# Mutations in a nanobody designed against a HicA family toxin

The target was a bacterial HicA family toxin, the toxic component of an addiction module. Its binding site combined a face of β-strands with neighbouring helical residues.

Target sequence: MKYGELTKKLRRLGIEFRRQARGSHEIWWDPKRKLYTVIPNHPGKEIKRKTLAGILRDFGLKEDDLGRL

Starting nanobody (VHH) sequence: EVQLVESGGGLVQPGGSLRLSCAASGFTVRYNAMAWFRQAPGKEREGVSGIRTTVPSTYYADSVKGRFTISSDNAKNTVYLQMNSLRPEDTAVYYCARNLSLQLEYYYDDYMEYWGKGTLVTVSS

Predicted complex (target, then binder):
Amino acid sequence: MKYGELTKKLRRLGIEFRRQARGSHEIWWDPKRKLYTVIPNHPGKEIKRKTLAGILRDFGLKEDDLGRL
Amino acid sequence: EVQLVESGGGLVQPGGSLRLSCAASGFTVRYNAMAWFRQAPGKEREGVSGIRTTVPSTYYADSVKGRFTISSDNAKNTVYLQMNSLRPEDTAVYYCARNLSLQLEYYYDDYMEYWGKGTLVTVSS
């Protein structure tokens, strides 16, 4: 899954960009639950499976939850 | 509301010890990553130690390894920093912070949200 697809799906869940961090890393958050994650913005590249799993875990999501969006 | 309140700072002689406490409210320490930072006068804030309680894993800056120990008491929702063999160079305001993500390095302030007000540690003869 690439950055554009992931962030599009997360926005449908009410998860938003919050701020830029160092390098390509962006802070994204769910303002209702005050949960946060870090997403690397490398357009055109697949997000590493371990990184994607960490992003989903930070929000209490599973890959099946993204498949339905 | 998320709040972090540091305590346990004070004046201590070189070679002495202090234990800092960080009382958290508005979230549960057990399932989060927490860090201690410090800022000496005229210097940038630097990471000191971090803890991720569920794995558990800890991080220490090279300057404090072997002297400082981070721990948590999940029942009290509190993180501790035990500081031993204190040196004048350890003089700083010490801050507790919540790491934004479980996947982050503990020692970069870019990855922290919710900071305490700090507690002053002075190491002097």
């Amino acid at each position: 899954m690439k950055y554009g697809e992931l962030t599009k799906k997360l926005r449908r869940l009410g998860i938003e960009f919050r701020r830029q961090a160092r390098g390509s890393h962006e802070i994204w958050w769910d303002p209702k639950r005050k949960l946060y994650t870090v997403i690397p913005n490398h357009p055109g590249k697949e997000i590493k499976r371990k990184t994607l799993a960490g992003i989903l875990r930070d929000f209490g999501l599973k890959e099946d939850d993204l498949g339905r969006l | 509301e998320v709040q972090l309140v540091e305590s346990g700072g004070g004046l201590v002689q070189p070679g002495g010890s202090l234990r800092l406490s960080c009382a958290a409210s508005g979230f549960t320490v057990r399932y989060n990553a927490m860090a201690w930072f410090r800022q000496a006068p005229g210097k940038e804030r630097e990471g000191v130690s971090g803890i991720r309680t569920t794995v558990p894993s800890t991080y220490y800056a090279d300057s404090v390894k072997g002297r400082f120990t981070i721990s948590s008491d999940n029942a009290k929702n509190t993180v501790y920093l035990q500081m031993n063999s204190l040196r004048p160079e350890d003089t700083a305001v010490y801050y507790c912070a919540r790491n934004l993500s479980l996947q982050l390095e503990y020692y970069y302030d870019d990855y922290m949200e919710y900071w305490g007000k700090g507690t002053l540690v002075t190491v002097s003869s």

The target's strands presented basic R19 and R22, along with A21, H25, I27, Y36, T37 and V38, while its helical side included G54, R57 and D58. The starting nanobody met this surface through CDR3. Numbering is sequential along each chain rather than by an antibody scheme, and residues belong to the binder unless assigned to the target. Every structure and binding outcome described here was predicted computationally, not measured.

## 1. V55P/Y108E

In the starting design, V55 in CDR2 had no stable target contact, and Y108 in CDR3 rested against target R22. In short, predicted binding was much better. P55 packed against target R57, while E108 kept the packing on target R22 and added a salt bridge. Nearby, L102 reached target R57, Y106 reached target V38, and D110 switched its salt bridge from target R22 to R19, although M112 and E113 lost polar contacts. Charge pairing and added packing probably both helped. This variant became the working design.

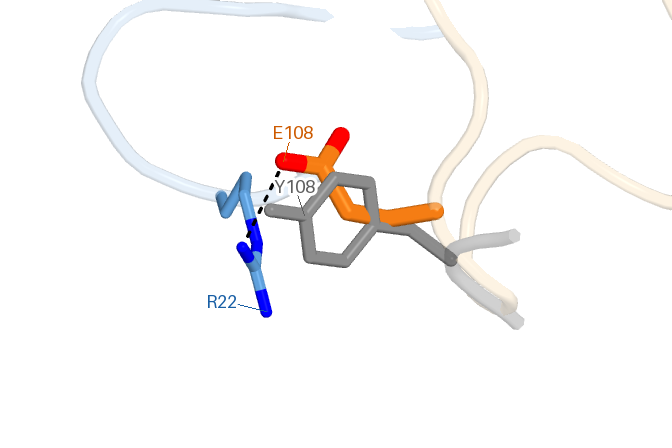
Y108E beside target R22, with the old side chain in gray, the new one in orange and the target in blue. Here and below, any dashes link polar atoms that lie close in one sampled model; the text counts only contacts that most of the models share.

## 2. T28D/N32K

Neither T28 nor N32, both in CDR1, touched the target consistently. With these mutations, the binder was predicted to hold the target more firmly, and both were kept. D28 remained out of contact and K32 only grazed target L35. Some CDR3 contacts disappeared, including the hydrogen bond from Y111 to target H25, so the contacts did not explain the gain.

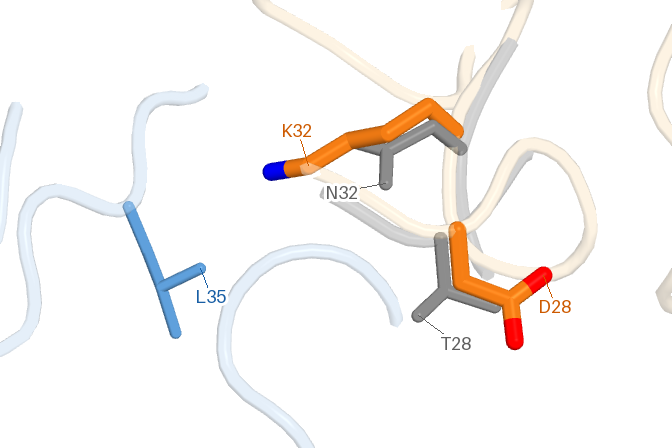
N32K and T28D, shown with target L35.

## 3. S101R/L102R

In CDR3, S101 hydrogen-bonded to target D58, while L102 lay against target R57 and D58 and bonded to the latter through its backbone. Predicted association was strongly disfavored relative to the working design. The variant could not be placed reliably on the target. Although arginine can pair with aspartate, these long cations may have been crowded here or repelled by target R57.

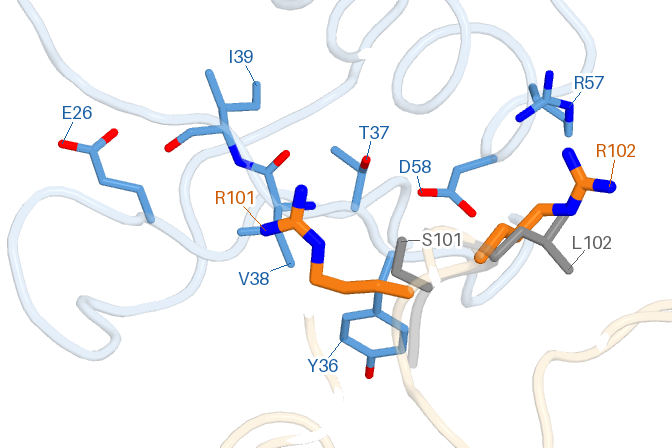
S101R/L102R overlaid on the earlier design's pose, near target Y36, V38, R57 and D58.

## 4. Y106T/D110E

In CDR3, Y106 covered target H25 and V38, and D110 held target R19 through a salt bridge and a backbone hydrogen bond. For predicted binding, the pair was detrimental. T106 reached only target V38. E110 kept the links to target R19 and added contacts with target A21 and R22. Losing the aromatic ring may have outweighed these additions, although neither mutation was tested alone.

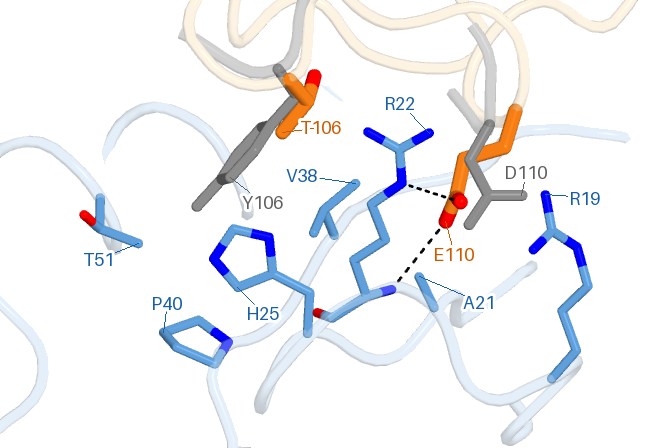
D110E and Y106T, with target R19, A21, R22, H25 and V38.

## 5. L100N/Y106N

L100 in CDR3 sat against target I27, Y36 and T37, and Y106 against target H25 and V38. Put briefly, the prediction was much worse. No dependable binding mode emerged. Small polar amides were probably poor substitutes for the side chains covering this largely nonpolar strand surface.

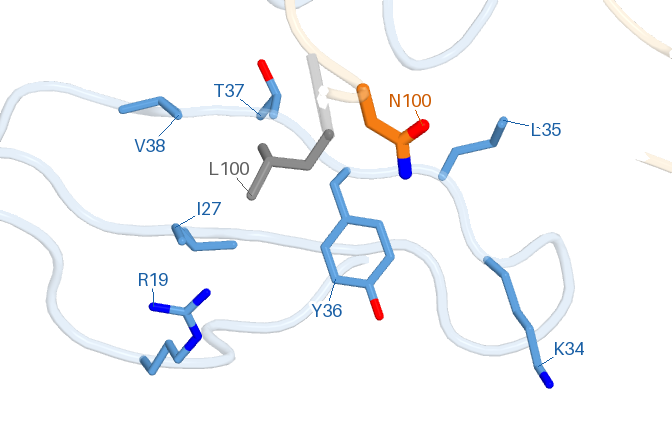
L100N among target residues including I27, Y36 and T37.

## 6. Q103N/E108L

Q103 in CDR3 hydrogen-bonded to target T37 and the backbone of target V38 and touched target G54, while E108 paired with target R22. The mutated binder was expected to hold the target less firmly. N103 and L108 retained the packing but lost the hydrogen bonds and the salt bridge, respectively. Asparagine was probably too short to reach the strand, and leucine offered no charge to complement the arginine.

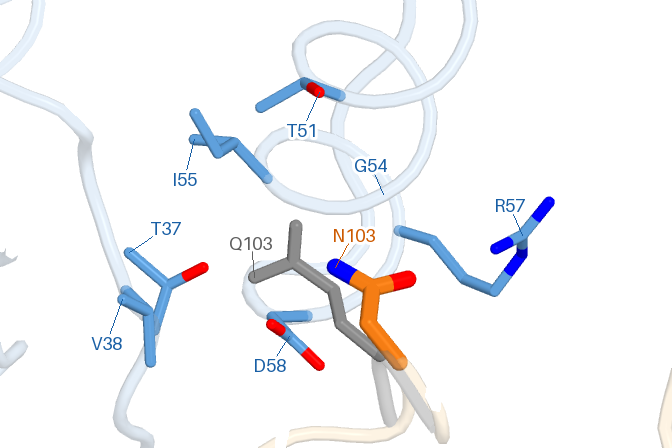
Q103N near target T37, V38 and G54.

## 7. S101T

S101 contacted the target through its hydrogen bond to target D58. With threonine there, modelled association was favored over the working design, and the mutation was carried forward. T101 preserved the bond and also packed against target V38. Because this mutation stood alone, the gain belonged to it, most likely because the added methyl group met the valine while the hydroxyl stayed engaged.

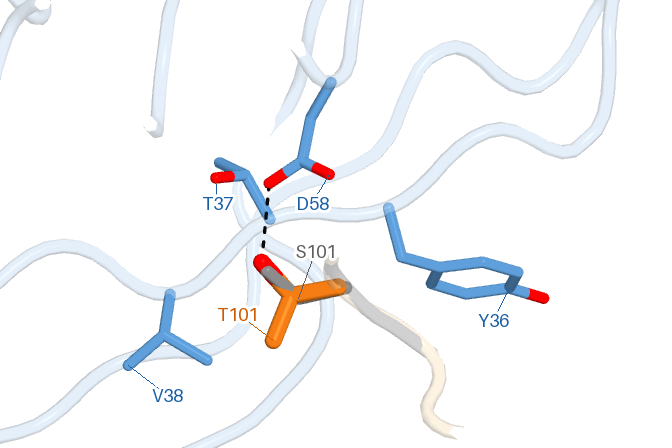
S101T with target Y36, T37, V38 and D58.

## 8. T101N/E105N

T101 linked target V38 and D58, whereas E105, also in CDR3, only brushed target T51. As far as predicted binding went, the pair was highly detrimental. The resulting complex was too uncertain to assign contacts. Asparagine may have fitted poorly where threonine's compact hydroxyl and methyl had been, though removing the charge at 105 could also have mattered.

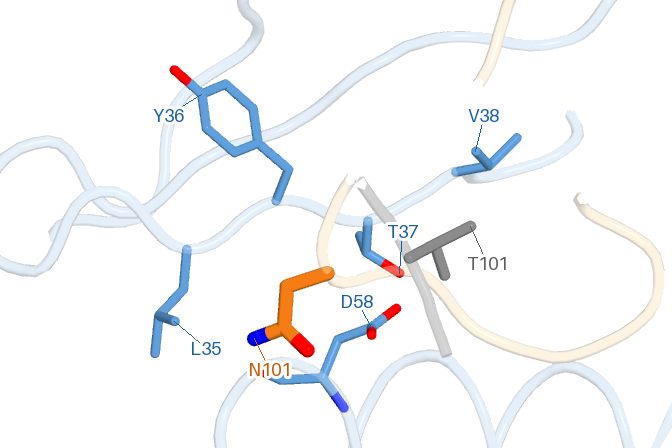
T101N superimposed on the earlier design's pose, beside target V38 and D58.

## 9. L100K/Y106H

L100 packed against target I27, Y36 and T37, and Y106 against target H25 and V38. The computed verdict was much worse. No reliable pose was found. Placing a charged lysine on a nonpolar patch of an already basic site was a plausible cause, but its effect could not be separated from that of the smaller, more polar ring at 106.

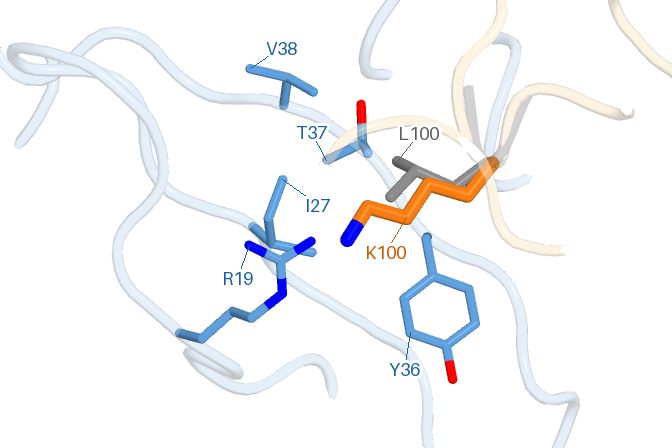
L100K overlaid on the earlier design's pose, near target R19, I27 and Y36.

## 10. T58I/Y111L

T58 in CDR2 made no persistent contact, while Y111 in CDR3 spanned target A21, I27 and V38. With these mutations, the modelled binder held the target far less firmly. I58 stayed out of contact, L111 reached only target V38, and D110 lost its salt bridge to target R19. The tyrosine ring probably both covered the patch and helped position its acidic neighbour.

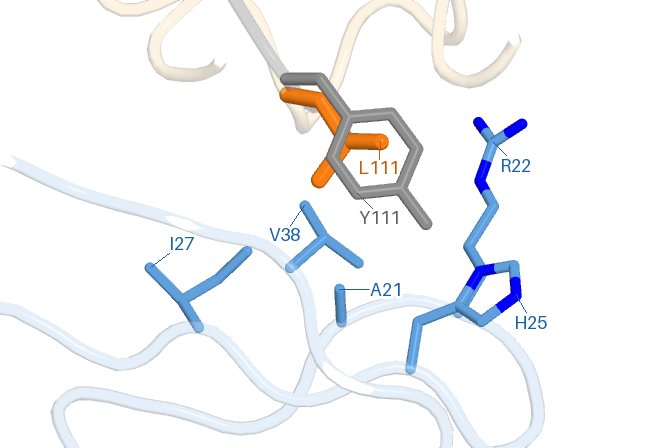
Y111L with target A21, I27 and V38.

## 11. N99S/Y107N

N99 and Y107 lay in CDR3 without lasting target contacts. Predicted association of the variant was favored over the working design, which it replaced. Neither S99 nor N107 engaged the target, so direct contacts offered no explanation. An effect on loop conformation was possible but was not demonstrated.

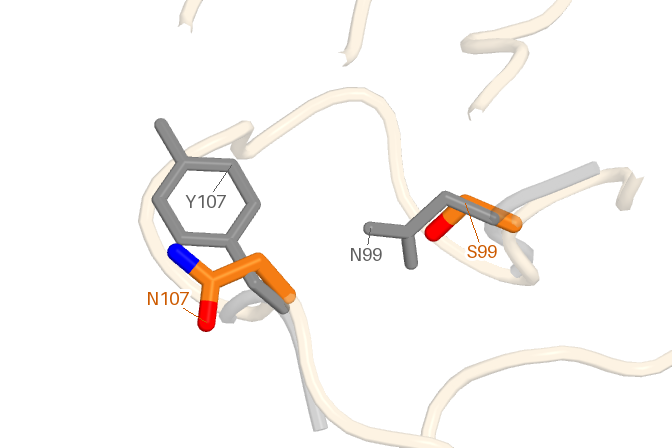
N99S and Y107N, with no target residue close enough to be drawn.

## 12. T101R/L102Y

T101 contacted target V38 and D58, and L102 rested on target R57 and D58. In terms of computed binding, these mutations were strongly detrimental. The variant had no well-defined position on the target. As in trial 3, arginine at 101 came with a larger residue at 102, suggesting that this stretch had little room for added bulk.

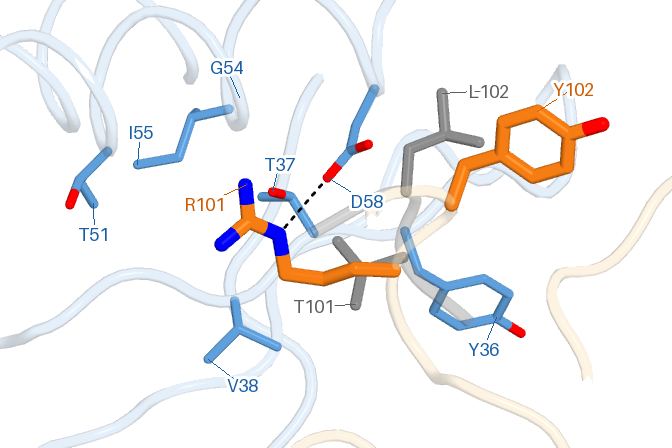
T101R/L102Y near target V38, G54 and D58.

## 13. Y106N/Y111K

Both tyrosines touched target V38, with Y106 also on target H25 and Y111 on target A21 and I27. In sum, predicted binding was much worse. N106 kept only target V38, while K111 packed against target H25 and V38 and hydrogen-bonded to the histidine. Q103 and D110 gained hydrogen bonds, but E108 and D110 lost their salt bridges. The new polar contacts apparently could not replace aromatic coverage and charge pairing.

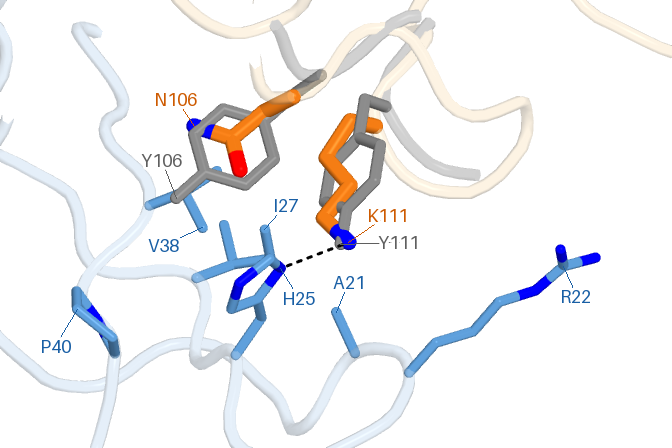
Y111K and Y106N, with target A21, H25, I27 and V38.

## 14. R52K/L100F

R52 in CDR2 lay near the like-charged target R57, and L100 now packed against target I27 and Y36. The variant was predicted to grip the target much less firmly. K52 made no stable contact, and F100 kept leucine's partners while adding target V38. These seemingly favorable changes did not account for the loss, though the rigid ring may have fitted less comfortably than leucine.

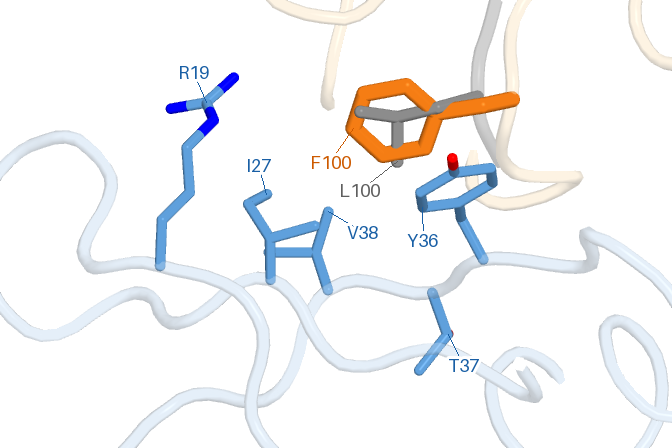
L100F beside target I27, Y36 and V38.

## 15. Q103A/D110Y

Q103 bonded to target T37 and V38, and D110 to target R19. For the binder carrying both mutations, computed association was heavily disfavored against the working design. A103 lost contact with the target, and Y110 exchanged the links to target R19 for packing against target R22. T101 and Y111 also lost some packing. Removing these polar anchors probably loosened the loop.

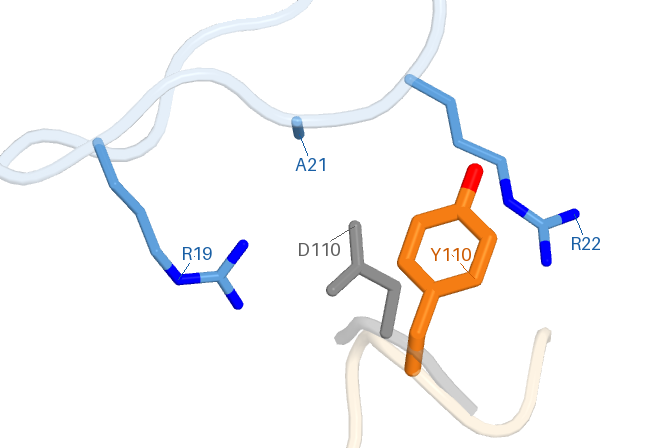
D110Y with target R19, A21 and R22.

## 16. P55T/L100V

P55 leaned on target R57, and L100 on target I27 and Y36. The predicted effect on binding was severely detrimental. T55 scarcely reached target R57. V100 retained leucine's partners, but Q103 lost its hydrogen bonds to the strand and Y111 left target I27. Despite a new salt bridge from D109 to target R22, the loop appeared to have settled less favorably.

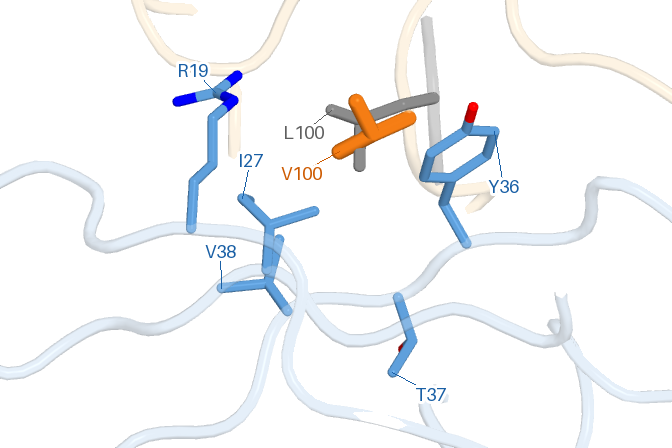
L100V near target I27, Y36 and T37.

## 17. P55Y/T101Y

P55 touched target R57, while T101 sat against target V38 and bonded to target D58. Simply put, modelled binding was far worse. No trustworthy arrangement of the complex was obtained. Tyrosine was probably too large for position 101, consistent with the arginine variants, although the replacement of proline may have contributed.

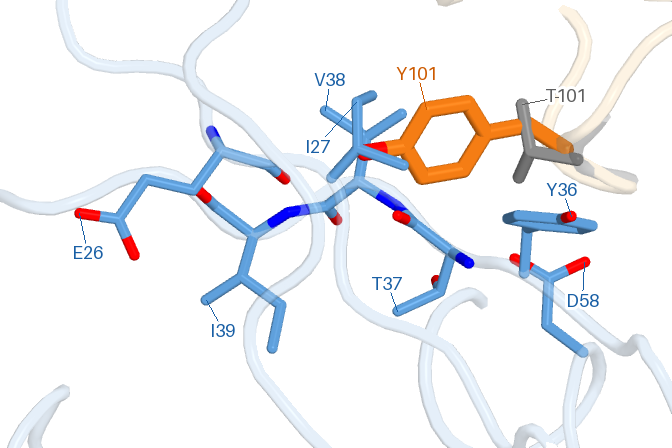
T101Y placed on the earlier design's pose, among target Y36, T37, V38 and D58.

## 18. T101S/Y111I

T101 engaged target V38 and D58, and Y111 covered target A21, I27 and V38. With both replaced, the binder was expected to hold the target much less firmly. S101 kept the hydrogen bond but lost the packing gained in trial 7. I111 reached only target V38, and the salt bridge from D110 to target R19 again disappeared. As with leucine, hydrophobicity alone seemed insufficient at 111.

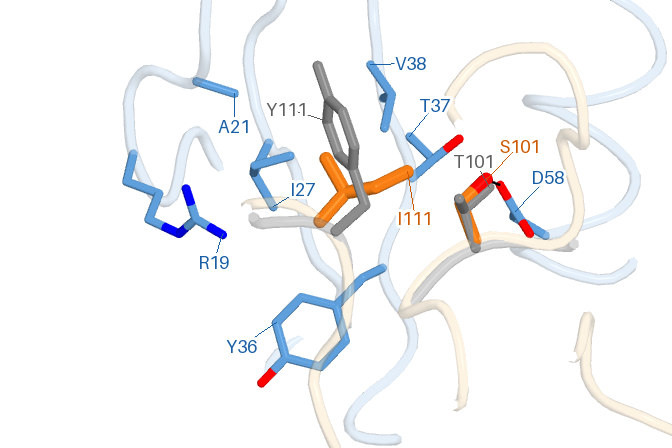
Y111I and T101S, with target R19, A21, I27, V38 and D58.

## Final design and requirements of the site

The best design was the product of trial 11. It carried T28D/N32K/V55P/N99S/S101T/Y107N/Y108E and was predicted to bind far better than the starting nanobody.

Final sequence: EVQLVESGGGLVQPGGSLRLSCAASGFDVRYKAMAWFRQAPGKEREGVSGIRTTPPSTYYADSVKGRFTISSDNAKNTVYLQMNSLRPEDTAVYYCARSLTLQLEYNEDDYMEYWGKGTLVTVSS

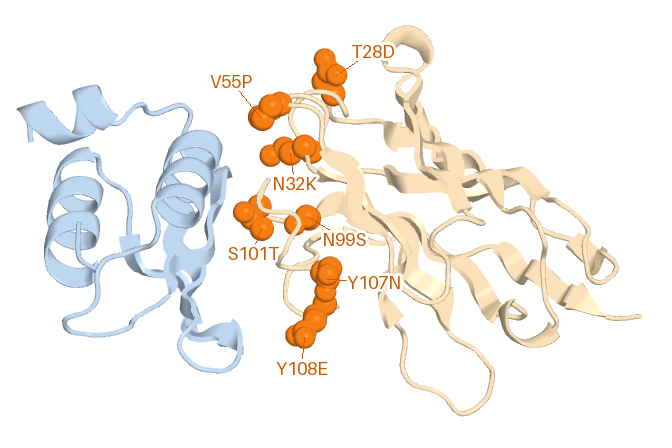
The final complex, with the target in pale blue, the binder in pale orange and side chains that differ from the start as orange spheres.

The predictions favored an interface carried by CDR3, supported by P55 against target R57. On the strand face, they favored leucine at 100 against target I27 and Y36, and tyrosines at 106 and 111 around target V38. Toward the helical side, they favored a compact threonine at 101 joining target V38 and D58, leucine at 102 against target R57 and D58, and glutamine at 103, long enough to hydrogen-bond to the strand. The target's R22 and R19 were best matched by acidic E108 and D110, respectively.

The predictions disfavored variants with larger residues at 101 and 102, shorter ones at 103, or replacements for L100, Y106 or Y111, even hydrophobic ones at 100 and 111. Only S101T was tested alone, so the other preferences were inferred from paired mutations. Overall, the models favored closely fitted nonpolar and aromatic packing, flanked by hydrogen bonds and by acids facing the strand arginines, and additional contacts did not reliably compensate for disturbing that arrangement.